The target is L-rhamnose mutarotase.

Target sequence: METPQTGYQVKTYNVPVKRYCQTLDLRDSPELIAEYRKRHSQAEVWPEILAGIHEVGILEMEIYILGTRLFMIVEAPVDFDWDTAMARLNTLPRQQEWEEYMSILQQAAPGMSSAEKWRPMERMFHLYNT

Starting binder sequence: SLVERILEVLKDMEKNMSSDSSEAPIFSAYLERFEEVMSSDDSSRSKNRLIKILKNLLSHFGPSFSENIYSPQDLEELRDKLKKLEEQ

The predicted pose of the binder on its target:
Amino acid sequence: METPQTGYQVKTYNVPVKRYCQTLDLRDSPELIAEYRKRHSQAEVWPEILAGIHEVGILEMEIYILGTRLFMIVEAPVDFDWDTAMARLNTLPRQQEWEEYMSILQQAAPGMSSAEKWRPMERMFHLYNT
Amino acid sequence: SLVERILEVLKDMEKNMSSDSSEAPIFSAYLERFEEVMSSDDSSRSKNRLIKILKNLLSHFGPSFSENIYSPQDLEELRDKLKKLEEQ
Repeated sequence: METPQTGYQVKTYNVPVKRYCQTLDLRDSPELIAEYRKRHSQAEVWPEILAGIHEVGILEMEIYILGTRLFMIVEAPVDFDWDTAMARLNTLPRQQEWEEYMSILQQAAPGMSSAEKWRPMERMFHLYNT
Repeated sequence: SLVERILEVLKDMEKNMSSDSSEAPIFSAYLERFEEVMSSDDSSRSKNRLIKILKNLLSHFGPSFSENIYSPQDLEELRDKLKKLEEQ
């Protein structure tokens, strides 16, 4: 079935912004996929998770889904350090509880640790030569 | 071992669960995760992860028990064994 393509308005910021793109597969079960969607809904997402994301300096986070494949875009200021921010995020309220809960819904890569989640994606094309 | 007895309770709960329940695949995902962590070579960190899995499971399934999904005795047994695991 073909559906009309949806465009999502993006925010602009008064600082230079960079983008991180990552992918993750959900376990291939309609019920687990539905649970994942429910936990990211406005009604069910834990306020502590949203607060932690803002606290570490992330400006935007969007997650897209096609079948079982997730694609996450994170936008942050250009001076943002991913490793420092993620280490700090892991110490904030309920973040480790959330990660363990999400892990039951996510497909583990072969040989990966129990905490393994999102994999970085390479930008293979850029419209501008900057 | 206590962990092996907990696994036996979880498997019994899964076996007795209604196949019509939309919660059954979620329970099975917790069980699969529990088994995965049990098989980990890092035994010192495995205990803390198992405790978190059990707490998340009890938070998801315990507050609004449905007689068609779980026995009250199984949930209480899990709670008791979780307390014992935390004491080790």

Every structure and every judgment of binding below comes from computational prediction, not from measurement.

The first variant, A29E/E32W/E36G, is predicted to be harmful relative to the starting design. In the binder's second helix, it adds one acid and replaces two others with a bulky tryptophan and a flexible glycine. Neither sequence has a reliable modelled placement on the target, so contacts cannot explain the difference. The start remains the working design.

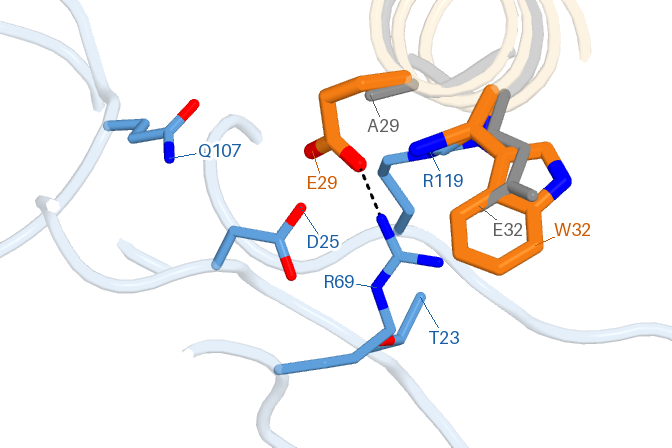
A29E and E32W near target Thr23, Asp25, Arg69, Gln107 and Arg119, with the old binder laid onto the new pose, old side chains gray, new ones orange and target residues blue. In every panel, a dashed line is a polar contact in that particular model; the text goes by what most predictions agree on, which may be fewer bonds.

I53K, in the binder's third helix, is predicted to be harmful and is dropped. A branched hydrophobic side chain becomes long and positively charged, and the binder still has no dependable position on the target.

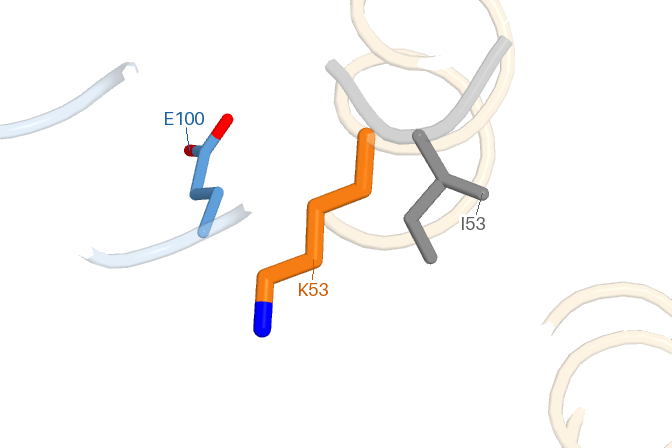
I53K beside target Glu100.

For A29K/E32K/E36F, the prediction is harmful. These swaps make the second helix considerably more positive and add an aromatic ring, but no trustworthy interface emerges, and they are not kept.

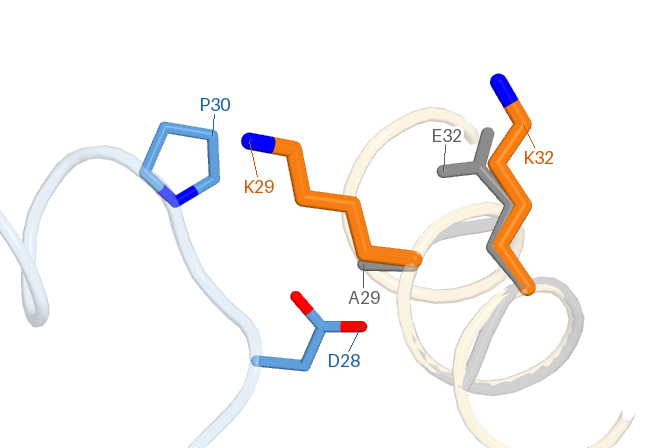
A29K and E32K near target Asp28 and Pro30, with the old binder laid onto the new pose.

P25S/Y30L/I53N is predicted to be harmful and is set aside. The second helix loses a rigid proline and an aromatic ring, while the third trades a hydrophobic side chain for an amide. With the placement unresolved, no one swap can be blamed.

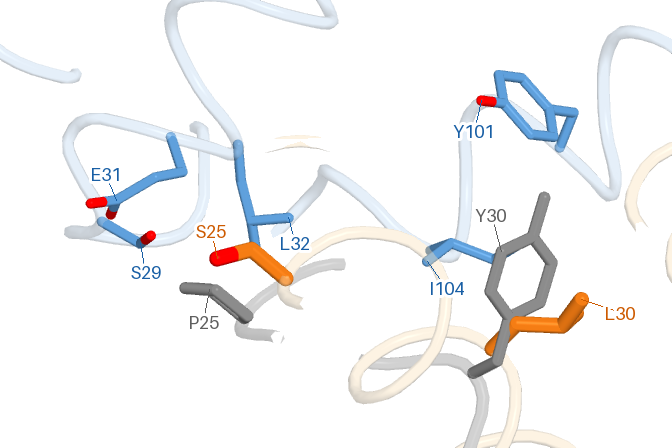
P25S and Y30L with target Ser29, Glu31, Leu32, Tyr101 and Ile104.

On its own, A29E is predicted to be harmful. Replacing the binder's small methyl group with a carboxylate-bearing side chain leaves the binding mode uncertain, and Ala29 stays.

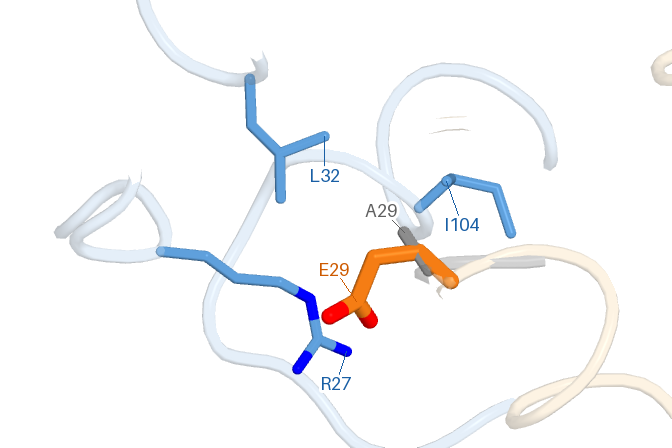
A29E with target Arg27, Leu32 and Ile104.

R33L is predicted to be harmful. Leucine suits a helix but lacks arginine's charge and hydrogen-bond donors. There are no reliable contacts to show whether that matters, and the swap is discarded.

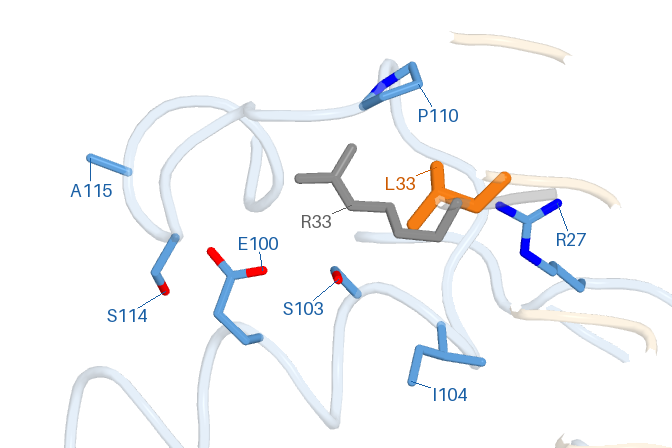
R33L among target Arg27, Glu100, Ser103, Ile104 and Pro110.

The swap P25N is predicted to be harmful, so the binder keeps its proline. Asparagine frees the backbone early in the second helix and adds a polar group, without settling the binder on the target.

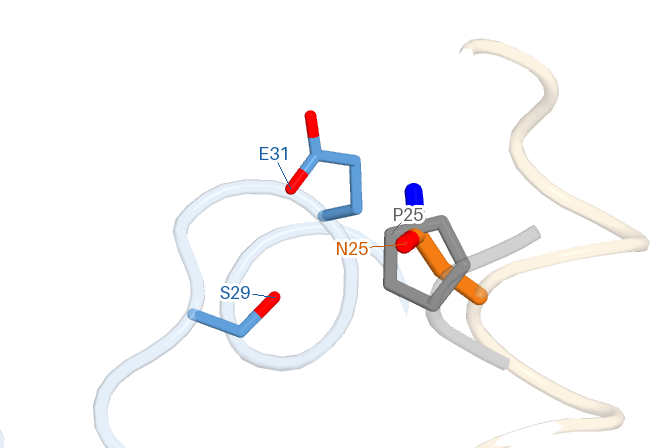
P25N beside target Ser29 and Glu31.

With R33F, the predicted effect is harmful. An aromatic ring, like leucine before it, fails to produce a well-defined complex when it replaces the binder's Arg33, which is retained.

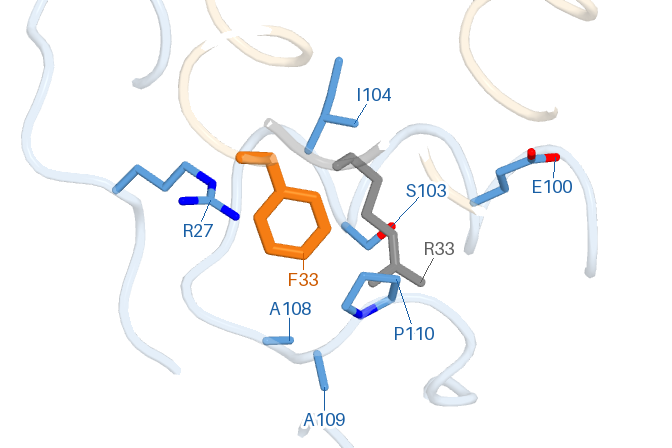
R33F among target Arg27, Glu100, Ser103, Ile104 and Pro110.

A29K/R49K/K52Q is predicted to be harmful and is not carried forward. The second helix gains a positive charge, while the third has one shortened and another removed. The arrangement of the two chains stays too uncertain to interpret.

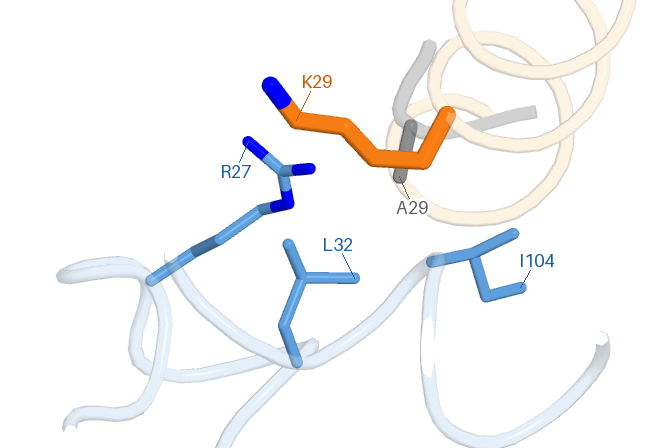
A29K with target Arg27, Leu32 and Ile104.

The combination A29E/E32M/R49K is predicted to be harmful. It moves an acid along the second helix, adds a flexible nonpolar side chain and exchanges one base for another. No credible interface appears, and the working design is still the start.

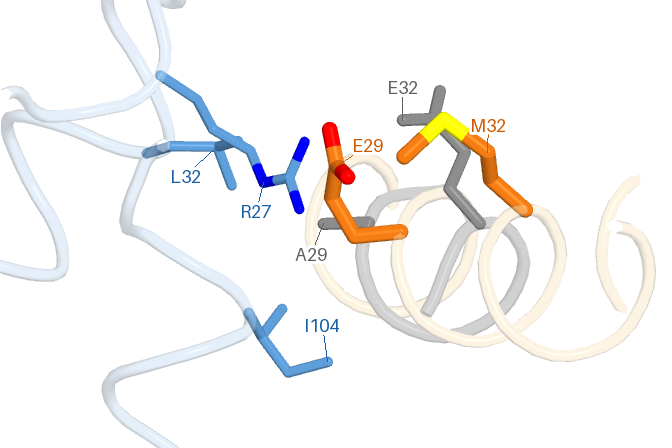
A29E and E32M with target Arg27, Leu32 and Ile104.

Y30F is predicted to be very helpful and becomes the working design. The binder now takes a defined position, with Phe30 of its second helix resting against Tyr101 and Ile104 in a target helix. The only chemical change is the loss of a hydroxyl group. A plausible reading is that this nonpolar patch welcomes the ring but offers no partner for a hydroxyl, which is costly to bury without a hydrogen bond.

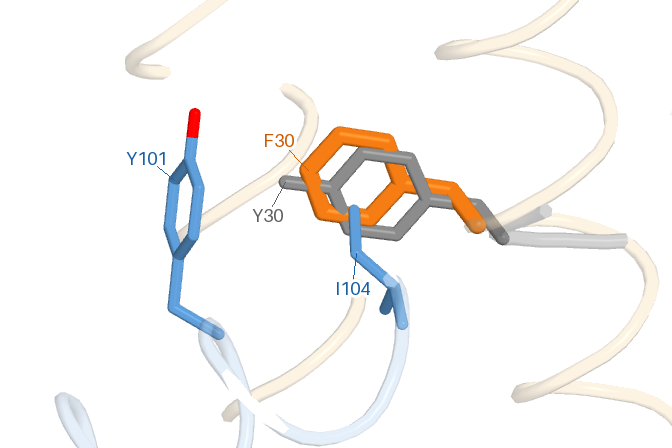
Y30F with target Tyr101 and Ile104.

S22G/E36Y/N56V is predicted to be very harmful and is dropped. At binder loop position 22, glycine grazes target Glu31 as serine did, and at position 36, tyrosine meets target Pro110 as glutamate did. The clearer change is in the third helix, where Asn56 hydrogen-bonds to the backbone of target Glu97 and touches Tyr101. Valine lies against target Glu97, Glu100 and Tyr101 but cannot make that bond. Binder Lys52 also leaves target Gln96, Glu97 and Glu100, while binder His60 gains packing against Tyr101. The lost bond and lysine contacts may outweigh the new packing, although no swap is isolated.

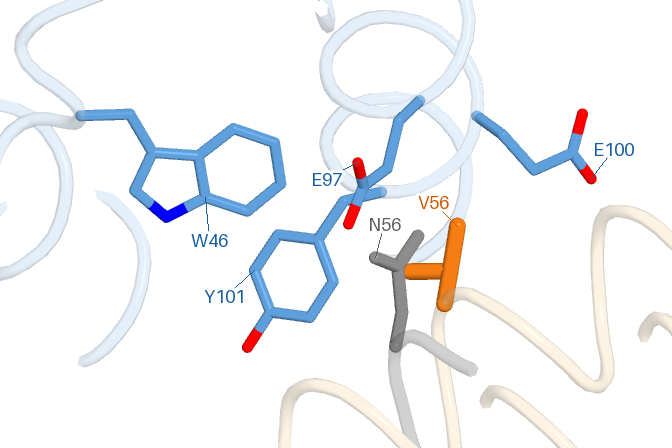
N56V with target Trp46, Glu97, Glu100 and Tyr101.

The third-helix variant S43K/N48R/H60R is predicted to be very helpful, and all three swaps join Y30F in the working design. Binder positions 43 and 48 make no consistent contact with the target before or after. At position 60, histidine's hydrogen bond to target Tyr101 gives way to an arginine that lies along target Glu35 and forms a salt bridge with it, despite the nearby positive charge of target Arg39. Binder Arg33 also gains a hydrogen bond to the backbone of target Ser103. The salt bridge is an attractive explanation, but the added positive charge as a whole could suit this acid-rich surface, so the credit is shared.

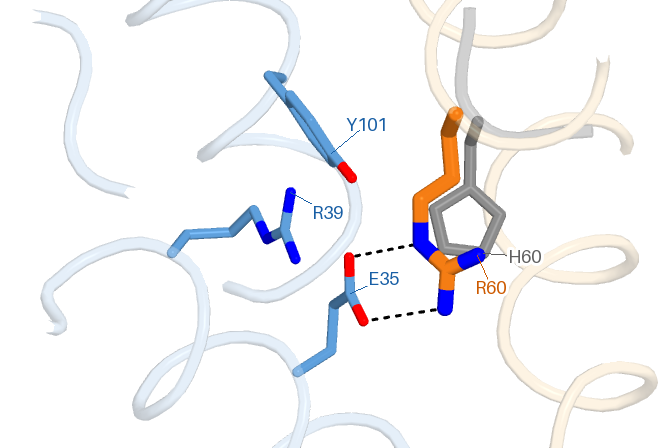
H60R with target Glu35, Arg39 and Tyr101.

F30I/R45S/K52S is predicted to be very harmful and is rejected. Binder Ile30 keeps the contact with target Ile104 but loses Tyr101, and neighboring Ala29 comes away from Ile104. Binder Lys52 spans target Gln96, Glu97 and Glu100, whereas the short serine reaches only Glu100. Position 45 has no lasting contact either way. Smaller side chains at 30 and 52 probably leave the target helix less well covered, though their effects cannot be separated.

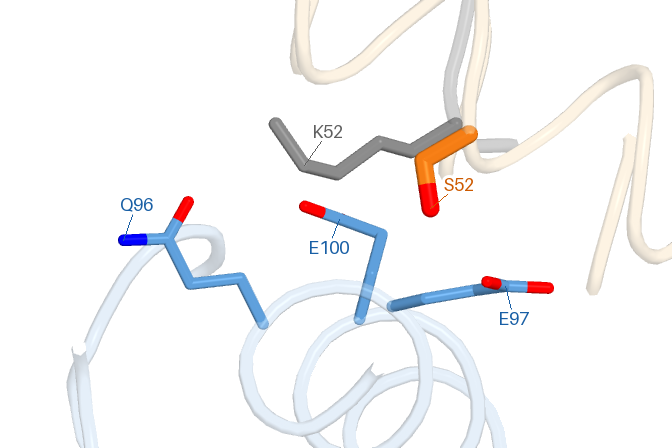
K52S with target Gln96, Glu97 and Glu100.

R79K is predicted to be harmless, with no real gain, and is not adopted. The position is in the binder's fourth helix, away from the target, and the swap preserves its charge. Binder Arg33 nevertheless loses its packing against target Ser103 and its hydrogen bond to that residue's backbone, which suggests that these contacts can come and go at little cost.

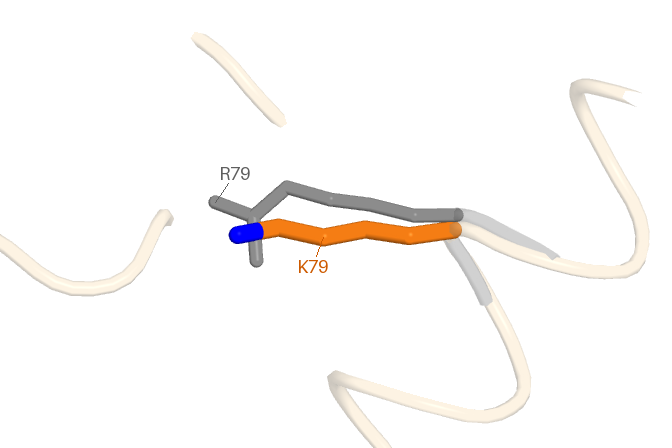
R79K, with no target residue close enough to be drawn.

Taken alone, K52Q is predicted to be harmful, and the binder keeps Lys52. Glutamine still touches target Glu97 and Glu100 but no longer Gln96, and binder Arg33 again loses its bond to the Ser103 backbone. Lysine's greater reach and its positive charge beside two target acids probably suit this site better, even though it forms no modelled salt bridge.

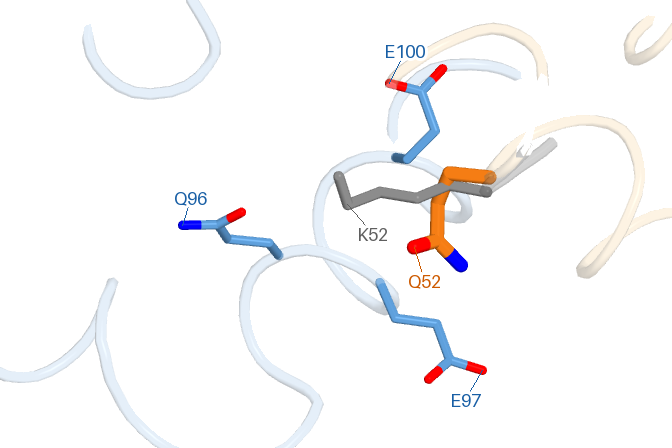
K52Q with target Gln96, Glu97 and Glu100.

The prediction for I26K is very harmful, and the swap is discarded. Binder Ile26, in the second helix, sits against target Glu35, and with lysine in its place the whole binder loses its defined position. A nearby acid is therefore not reason enough to add a base. Isoleucine probably supplies a compact nonpolar fit that a flexible, charged side chain cannot.

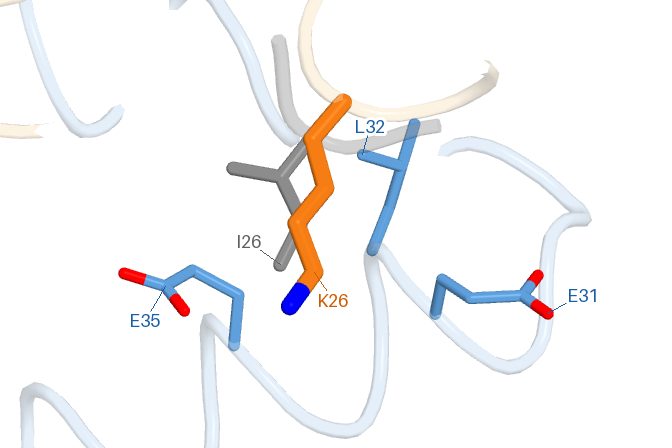
I26K with target Glu31, Leu32 and Glu35.

A29F/E36F/K52H is predicted to be very harmful and is not kept. In the working design, binder Ala29 nestles against target Leu32 and Ile104, Glu36 only brushes target Pro110, and Lys52 lies across target Gln96, Glu97 and Glu100. After the swaps, no reliable placement remains. Phenylalanine may crowd the space that alanine fills, and histidine lacks lysine's reach and dependable charge, but neither cause is isolated.

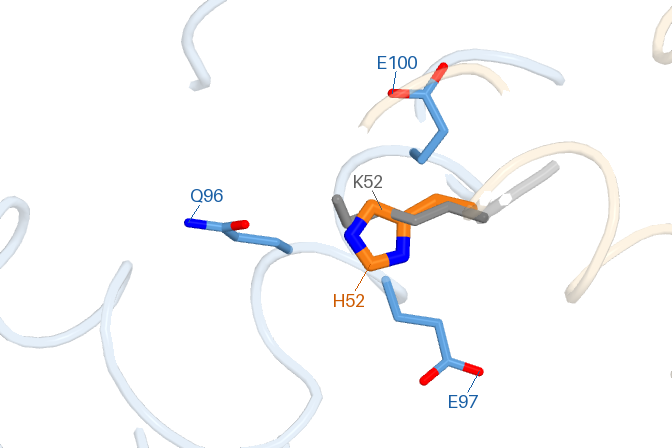
K52H with target Gln96, Glu97 and Glu100.

F30M/R49L/R60E is predicted to be very harmful, leaving the working design unchanged. Binder Met30 touches target Tyr101 and Ile104, as phenylalanine does. Leu49 gives up arginine's salt bridge to target Glu100 and meets the target loop at Pro110 and Gly111 instead. Glu60 exchanges the bridge to target Glu35 for one to Arg39 and also touches Tyr101.

Elsewhere, binder Ile26 reaches target Tyr101, binder Val37 reaches Pro110, and binder Arg33 hydrogen-bonds to the backbone of target Ala108, while binder Lys52 loses Glu97 and Glu100. The new contacts apparently do not make up for disengaging from the target's acids, although losing the ring at position 30 may also contribute.

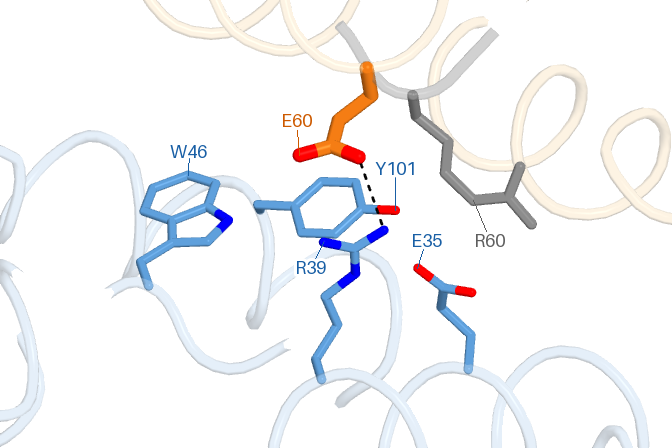
R60E with target Glu35, Arg39, Trp46 and Tyr101.

The best design overall is Y30F/S43K/N48R/H60R, which has a confidently modelled interface and is predicted to be a large improvement on the start.

Final binder sequence: SLVERILEVLKDMEKNMSSDSSEAPIFSAFLERFEEVMSSDDKSRSKRRLIKILKNLLSRFGPSFSENIYSPQDLEELRDKLKKLEEQ

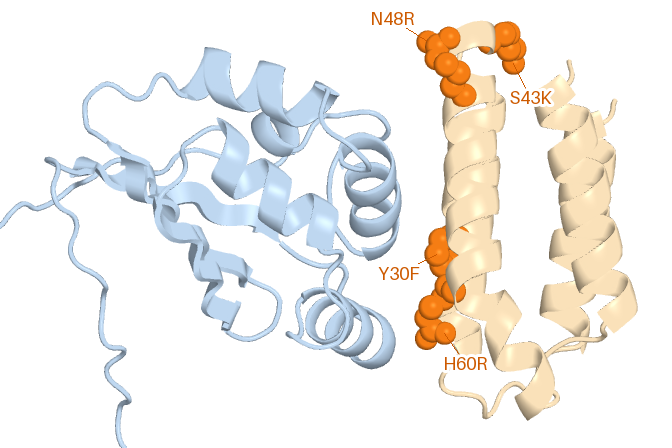
The final complex, with the target pale blue, the binder pale orange and the side chains that differ from the start as orange spheres.

The predictions favor a binder whose second helix covers the nonpolar patch formed by target Leu32, Tyr101 and Ile104. Phenylalanine at binder position 30 has the clearest support, together with a small alanine at 29 and a hydrophobic isoleucine at 26. Around them, binder Pro25 rests on target Glu31, binder Glu32 pairs with target Arg27, and binder Arg33 contacts target Ser103 and Ile104.

On the third helix, the predictions favor long, positive side chains facing the target's acids: Arg49 at Glu100, Lys52 across Gln96, Glu97 and Glu100, and Arg60 at Glu35. Between them, binder Ile53 packs against target Glu100, and binder Asn56 supplies an amide for the Glu97 backbone.

Single swaps argue against a hydroxyl on the ring at position 30, a lysine at 26 and a shorter, neutral side chain at 52. Combined swaps suggest, less firmly, avoiding bulk at 29, a nonaromatic residue at 30, a nonpolar residue at 49 or 56, and an acid at 60.